An exposed β-strand beside a patch of nonpolar side chains poses a double chemical problem: its backbone needs hydrogen-bond partners, while the patch needs to be covered without stranding nearby charges away from water. The putative phage metallopeptidase domain-containing protein from Ignavibacteria presented such a site to a 63-residue minibinder.

Target sequence: MPEGKMNTQNNTDSFLENYQSSKPAKTSKKEFVLSDEIMALGAEIIGEKRIDVYPAKIGYVLVSPNISKTIPAKCLRTSKELKFFSNLDYVIEVSDEIWTALDKESRKILLEHELRHILVLQNDKTGDWLFKIRQHDIQDFSKVISDYGIEWRKKIKLCLSSLYDLTPAEEDSIQI

Starting binder sequence: MLVRLRGRALGEVKVVEVEVPDGDEHAARLAVGTYIYLAQYMPQLTPEEIRRIIEAVIRLVNQ

Folding the sequences together gives this model.
């Protein structure tokens, strides 16, 4: 065990005792806070932007200190079990540290981004509602955006539309 | 993992702590979702009653 070419057995025993006693507790702690503020802002955004969420039931929680260091907010579709116990179709989590640091306009932008993940469909045959997560419309390489800007596809799309006389619906479906 | 839940019901701030297995995101989400439901629809419950219900939900799902 080279690998373990670990130290002498005596040192190993002492190491393990100290390691376990000094090791951070495995129990982590997060606080989930129901926020009337975020709920009210969510309702305001849905109304102002006419976001089609009907009839989804949406819960909002602030996560302290954060969801993770790299995730400022997140839209979750509830599983069957979670839906049964919560009576929610979606839960939007927002990281507390980021929320606190953002100004009002940035808070609205962040929350709108998460709300646009909500995709509600209706089964034509049964009338049953289907709740899904909408994927982002834009996914790109940061270097291309850095070099050419976010609108780089506009020229190519205009060329395709002109070349093939595309309808507006066909233009929206162009994939580059 | 210690999941701490905080919210207001009938003007009273209610804090509940529930232990879930480390890495069990499903159990953590059930705790949060159940808490949201109870705060909204059963606002008269005490924090201790809420905790016991959440623990029962987690046990039920893990059977």
């Amino acid at each position: 065990m080279p690998e373990g070419k670990m130290n002498t057995q005596n040192n190993t025993d002492s190491f393990l005792e100290n390691y376990q006693s000094s090791k951070p507790a495995k129990t982590s702690k997060k606080e989930f806070v129901l926020s009337d503020e975020i709920m009210a802002l969510g309702a305001e955004i849905i109304g102002e932007k006419r976001i089609d969420v009907y009839p989804a039931k949406i819960g909002y929680v602030l996560v302290s200190p954060n969801i993770s260091k790299t995730i400022p907010a997140k839209c979750l579709r509830t599983s069957k079990e979670l839906k049964f116990f919560s009576n929610l179709d979606y839960v939007i989590e927002v990281s507390d540290e980021i929320w606190t640091a953002l100004d009002k306009e940035s808070r609205k932008i962040l929350l709108e981004h998460e709300l646009r993940h909500i995709l509600v469909l209706q089964n034509d045959k049964t009338g049953d509602w289907l709740f899904k997560i909408r994927q982002h419309d834009i996914q790109d390489f940061s270097k291309v955006i850095s070099d050419y800007g976010i609108e780089w596809r506009k020229k190519i799309k205009l060329c395709l539309s002109s070349l093939y006389d595309l309808t507006p619906a066909e233009e929206d479906s162009i994939q580059i | 993992m210690l999941v701490r839940l905080r919210g207001r019901a009938l003007g009273e701030v209610k804090v509940v702590e529930v232990e879930v297995p480390d890495g069990d995101e499903h159990a953590a989400r059930l705790a949060v979702g159940t808490y949201i439901y109870l705060a909204q629809y059963m606002p008269q419950l005490t924090p201790e009653e809420i905790r016991r219900i959440i623990e029962a939900v987690i046990r039920l799902v893990n059977q």

All structures and binding outcomes here came from computation, and none from experiment.

In the starting model, the binder's first strand paired with the target backbone between S28 and L34. Its first helix lay against target F32, L34, V61, L76, L82 and L88, and its second reached target E81 and F85. Below, residues belong to the binder unless marked as the target's. Each step was made from, and compared with, the current lead, initially the starting design.

Step 1 made R6H in the first strand. R6 had formed a salt bridge with target E31, touched target V33 and hydrogen-bonded through its backbone to target F32 and L34. The result was a large predicted loss, and the variant could not be placed reliably on the target. Histidine, shorter and mostly uncharged, probably could not sustain the salt bridge.

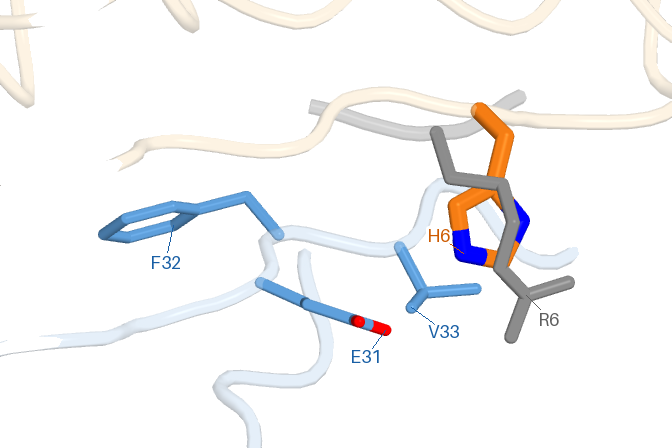
R6H beside target E31, F32 and V33, with the old side chain gray, the new one orange and target residues blue. These views use one predicted model apiece and draw its polar contacts as dashes; the text counts only contacts that most of the models share.

Step 2 combined M1E+R29H. M1 had grazed target T27 and S28, while R29, in the first helix, had rested on target L76 near the like charge of target K74. Predicted affinity was higher, and the variant became the current lead. H29 still touched target L76, E1 had no stable partner, and L2 lost a backbone hydrogen bond to target K30. Relief of charge repulsion may have helped, although the substitutions were not separated here.

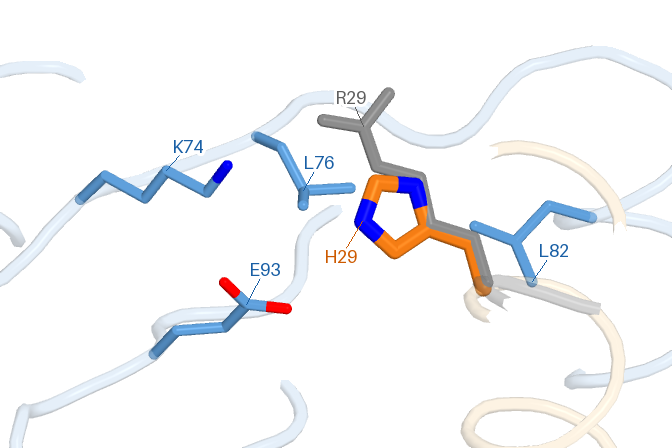
R29H with target K74, L76, L82 and E93.

Step 3 introduced R4N+Y37H. R4 had paired with the backbone of target K30 and F32 and formed a salt bridge with target E31; Y37, in the first helix, had lain against target S86 and N87. The modelled interface deteriorated sharply, leaving no dependable binding geometry. Losing either the charge or the larger ring could have been responsible.

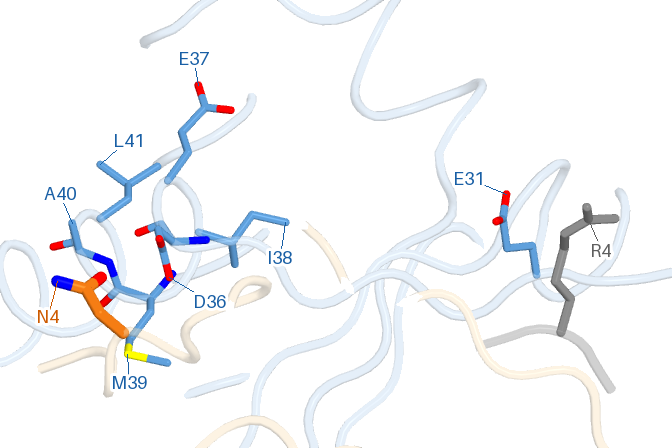
R4N superposed on the lead's pose, with target E31 and D36 through L41.

Step 4 tested V20I+A28E+H29I. Neither V20, in the second strand, nor A28, in the first helix, had made steady target contact, whereas H29 had touched target L76. This combination was superior by the score and became the current lead. I20 remained outside the interface, E28 met target F32, and I29 spanned target L76 and L82. L30 shifted from target E81 to F85, and V32 gained target V61, although H26 and V61 lost contacts. Better coverage of the nonpolar patch was a plausible joint cause.

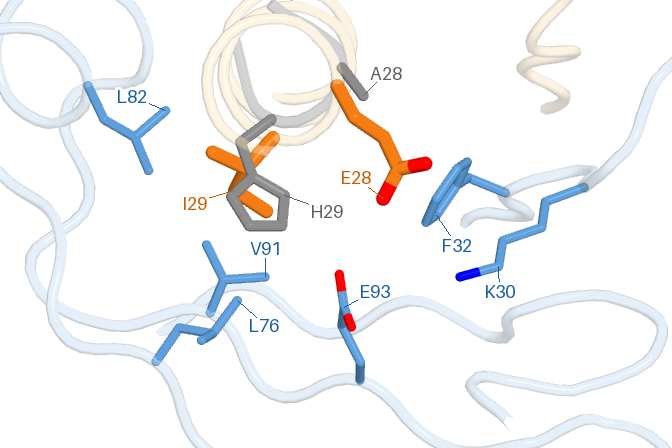
H29I and A28E with target K30, F32, L76, L82, V91 and E93.

Step 5 made V3S+L5A+L30P. The strand residues V3 and L5 had both contacted target F32, and L30 had covered target L82 and F85. The set was predicted to be strongly deleterious, and no credible complex emerged. Smaller side chains probably uncovered target F32, while proline may have distorted the first helix.

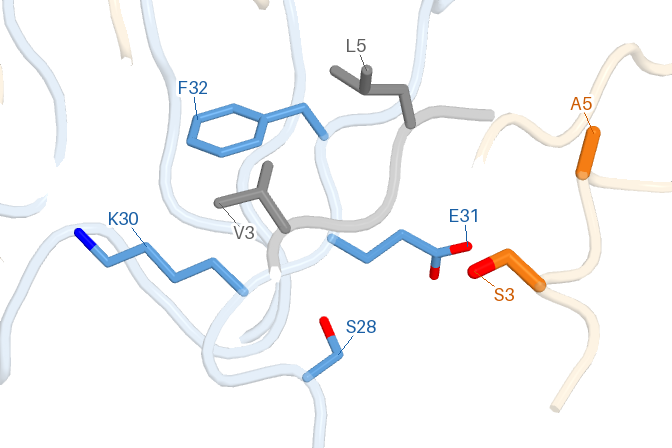
V3S and L5A superposed on the lead's pose, with target S28, K30, E31 and F32.

Step 6 was the reversion E1M, at a terminal residue with no lasting target contact. Predicted affinity was much lower. Yet M1 now touched target K29, E28 gained a salt bridge with target K30, and V61 reached target F85. These contacts did not explain the loss.

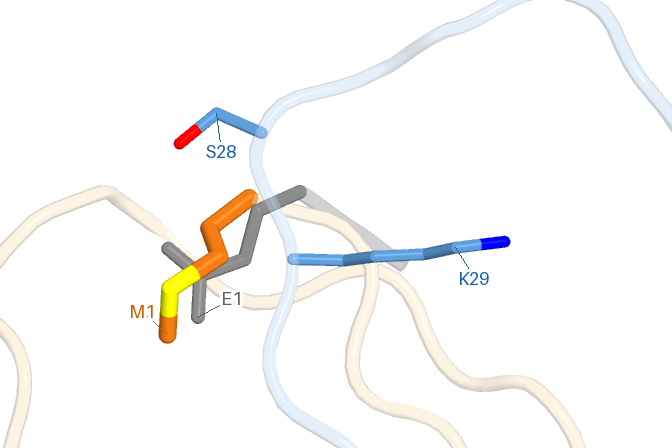
E1M beside target S28 and K29.

Step 7 combined R4N+L30F+Y37I. R4 had supplied strand pairing and a salt bridge to target E31, L30 had touched target L82 and F85, and Y37 had lain along target F85, S86 and N87. A large predicted loss followed, with no trustworthy placement of the binder. R4N was shared with step 3, which cast suspicion on the lost charge, but it was never tested alone.

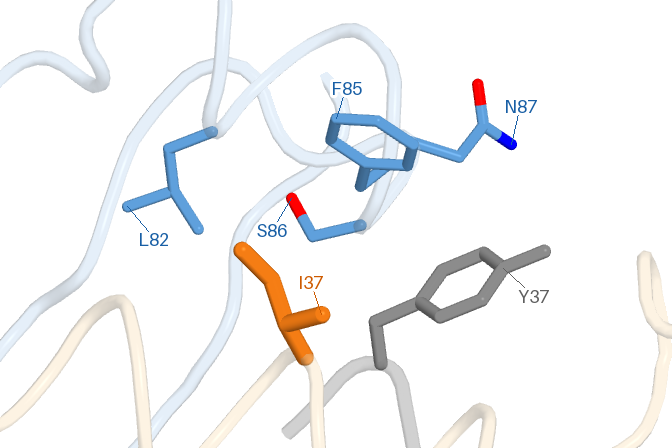
Y37I with target L82, F85, S86 and N87.

Step 8 made E28F, replacing a glutamate that had leaned on target F32. The variant was far inferior by the score, and its position on the target was uncertain. Aromatic rings often pack well together, but a rigid phenyl group may have been too bulky for this space.

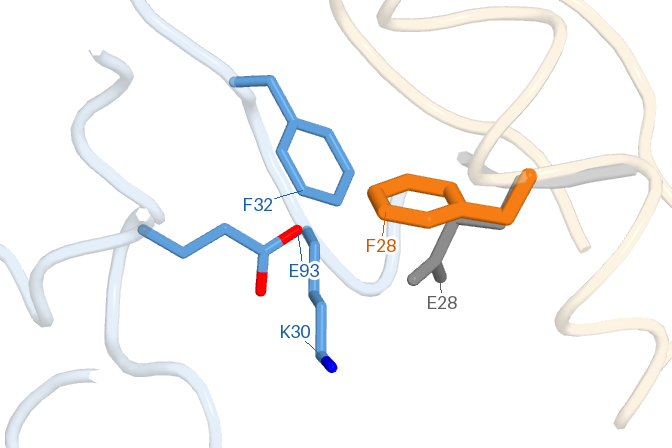
E28F superposed on the lead's pose, with target K30, F32 and E93.

Step 9 introduced R6Y+G7K. R6 had engaged target E31 through L34, and G7 had only brushed target L34. The modelled interface deteriorated severely, and no well-defined arrangement remained. As in step 1, removing the arginine salt bridge was a likely cause, and a lysine next door did not rescue the variant.

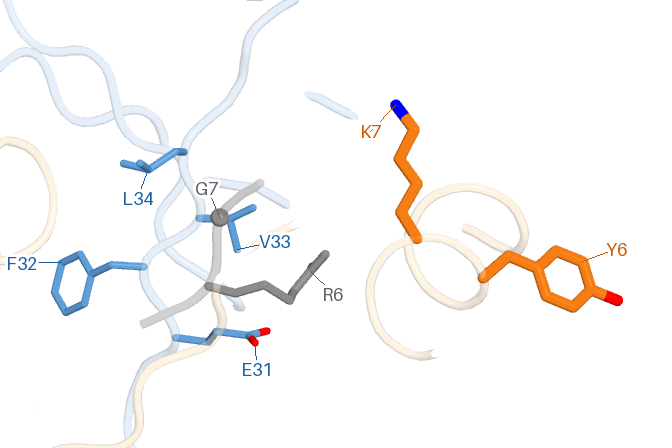
R6Y and G7K superposed on the lead's pose, with target E31 through L34.

Step 10 tested E1M+L2E+I29R. E1 had lacked a steady partner, L2 had made a backbone hydrogen bond to target S28, and I29 had touched target L76 and L82. The combination was predicted to be neutral, so the current lead was kept. M1 and E2 made only glancing contacts, and R29 lay on target L76 near K74. H26 gained contact with target E81, and E28 a salt bridge with target K30. Since E1M alone had been costly, its effect evidently depended on context.

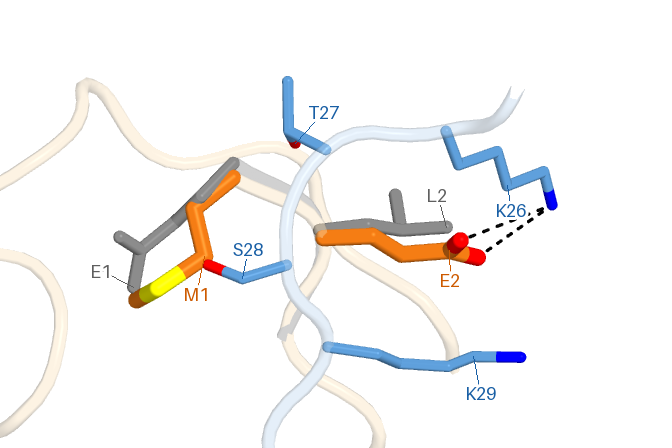
L2E and E1M beside target K26, T27, S28 and K29.

Step 11 made L5T, where leucine had rested against target F32. Predicted affinity fell steeply, and the model offered no reliable complex. Threonine generally suits a β-strand, so the likelier problem was that its short, polar side chain covered the target's ring poorly.

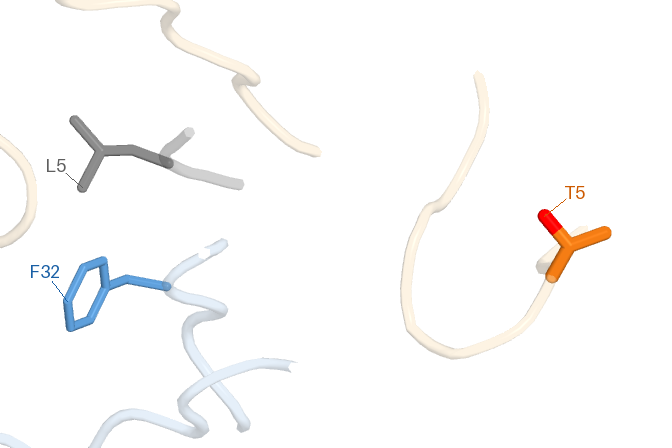
L5T superposed on the lead's pose, with target F32.

Step 12 made A39M in the first helix, where alanine had scarcely reached target L34. The modelled interface improved, and this variant became the current lead. M39 now packed against target L34. Its longer, flexible, nonpolar side chain probably filled space that a methyl group had left open.

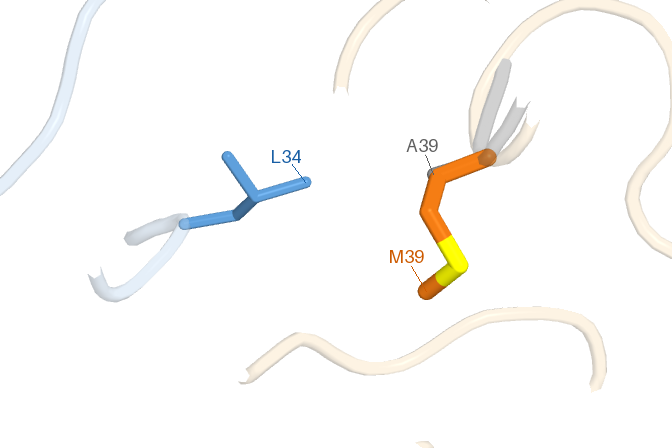
A39M beside target L34.

Step 13 combined R6W+V32F. R6 had paired with the target strand and bridged to target E31, while V32 had sat against target F32 and V61. The pair was predicted to be highly deleterious, with no convincing docked structure. The missing arginine again offered an explanation, although crowding by the binder's new phenylalanine could also have contributed.

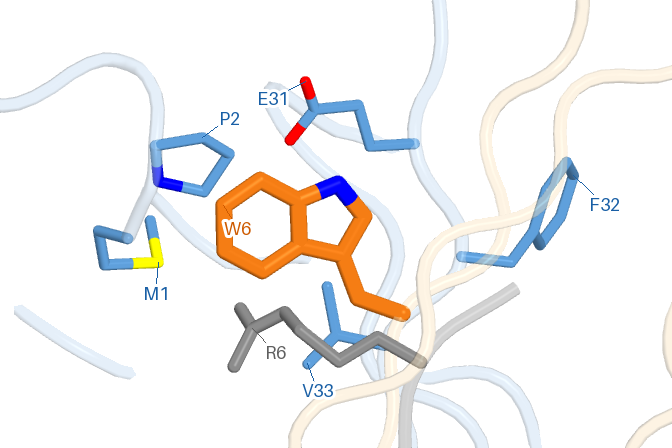
R6W with target M1, P2, E31, F32 and V33.

Step 14 introduced L2E+I29H+M42P. L2 had touched target K29, I29 had covered target L76 and L82, and the loop residue M42 had no regular target contact. The outcome was a large predicted loss. E2 still touched target K29 and E28 bridged to target K30, but H29 reached only target L76, and Y41 lost its hydrogen bond to target N87. Because E2 and H29 had been tolerated in other backgrounds, a loop strained by proline was a reasonable but unproven suspect.

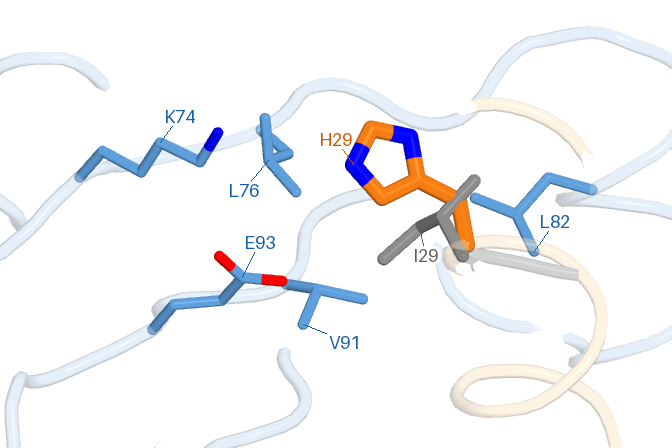
I29H with target K74, L76, L82, V91 and E93.

Step 15 tested I29R+T34V+Y35F, all in the first helix. I29 had contacted target L76 and L82, T34 had skimmed target F85 and S86, and Y35 had rested on target L34. Predicted affinity was essentially unchanged, and the current lead stayed. F35 kept target L34, V34 and L60 met target F85, and H26 met target E81. This added packing may have offset both the return of R29 near target K74 and the loss of the Y41 hydrogen bond.

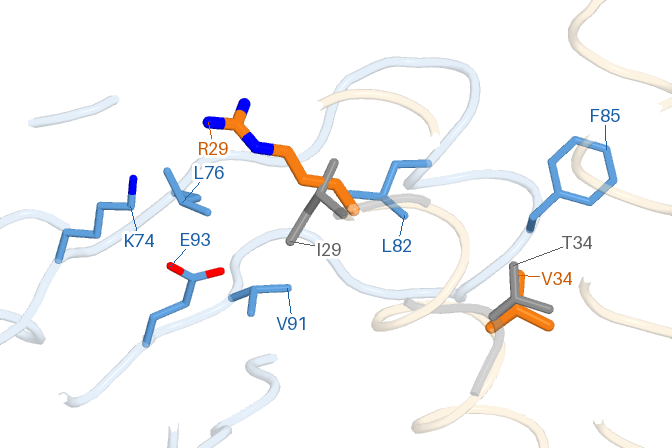
I29R and T34V with target K74, L76, L82, F85, V91 and E93.

Step 16 made V3D+L30A+Y41T. V3 had touched target F32, L30 had covered target L82 and F85, and Y41 had hydrogen-bonded to target N87. By the score the variant was greatly inferior, and its binding mode was unresolved. A carboxylate beside a phenyl ring and reduced nonpolar packing were both plausible penalties.

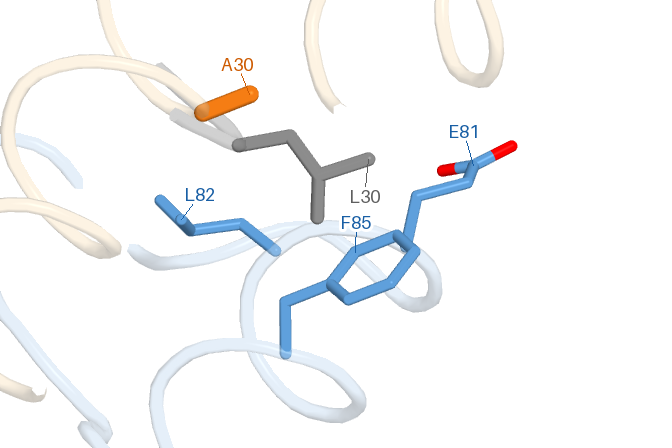
L30A with target E81, L82 and F85.

Step 17 combined Y35F+Y37T+V57R. Y35 had contacted target L34, Y37 target S86 and N87, and V57, in the second helix, target F85. Predicted affinity was far lower. The binder shifted, with F35 still on target L34, and T37 and R57 hydrogen-bonding to the backbone of target S86 and F85, respectively. I29, I36 and L60 gained contacts, while Y41 lost its hydrogen bond. The new polar interactions perhaps failed to repay the cost of removing water from these groups.

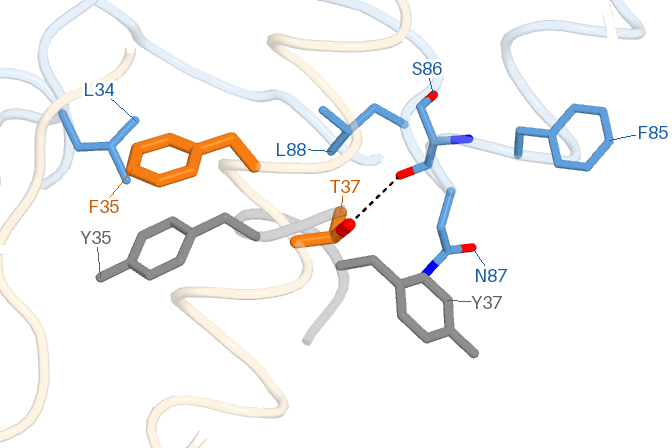
Y37T and Y35F with target L34 and F85 through L88.

Step 18 made L5W at the strand leucine that had contacted target F32. The substitution brought a predicted loss, though a smaller one than L5T had. W5 retained target F32, E28 bridged to target K30 and L30 touched target E81, but V32 lost target V61. The indole probably preserved nonpolar contact while disturbing the neighbouring helix.

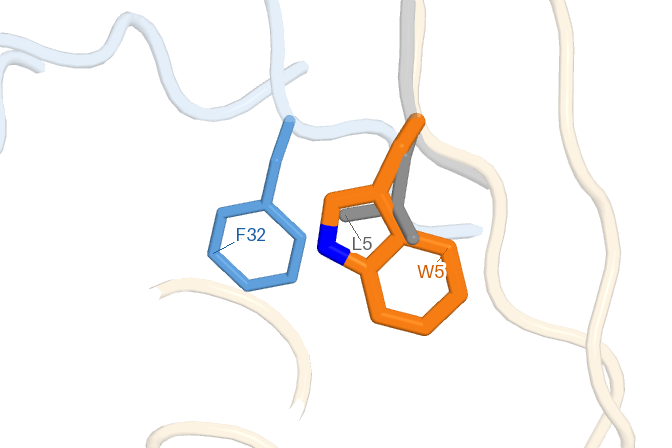
L5W beside target F32, with the earlier binder superposed on the new pose.

The best design overall was the lead from step 12. It carried M1E+V20I+A28E+R29I+A39M and was far superior to the start by the score.

Final binder sequence: ELVRLRGRALGEVKVVEVEIPDGDEHAEILAVGTYIYLMQYMPQLTPEEIRRIIEAVIRLVNQ

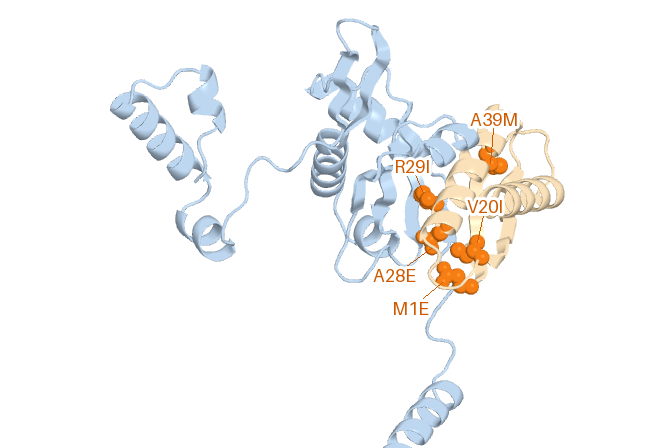
The final complex, with the target pale blue, the binder pale orange and side chains that differ from the start as orange spheres.

The predictions favored a binder whose first strand paired with target K30 through L34, with arginines at positions 4 and 6 for target E31 and aliphatic side chains at 3 and 5 for target F32. Single substitutions supported R6 and L5 most directly. In the first helix, the favored design covered the nonpolar patch with I29, L30, V32 and I36, placed Y37 against target S86 and N87, and extended M39 to target L34, the only gain traced to a lone substitution. V57 and V61 added cover for target F85. Positions 29, 34 and 35 tolerated a joint change, even without the Y41 hydrogen bond, while glutamate at position 1 was preferred in a way the contacts left unexplained.

The predictions disfavored replacing the strand arginines, making position 5 smaller or much larger, and placing phenylalanine at 28. Less directly, they argued against replacing L30 or Y37 and against proline in or just after the first helix. Additional hydrogen bonds or salt bridges did not by themselves signal higher predicted affinity.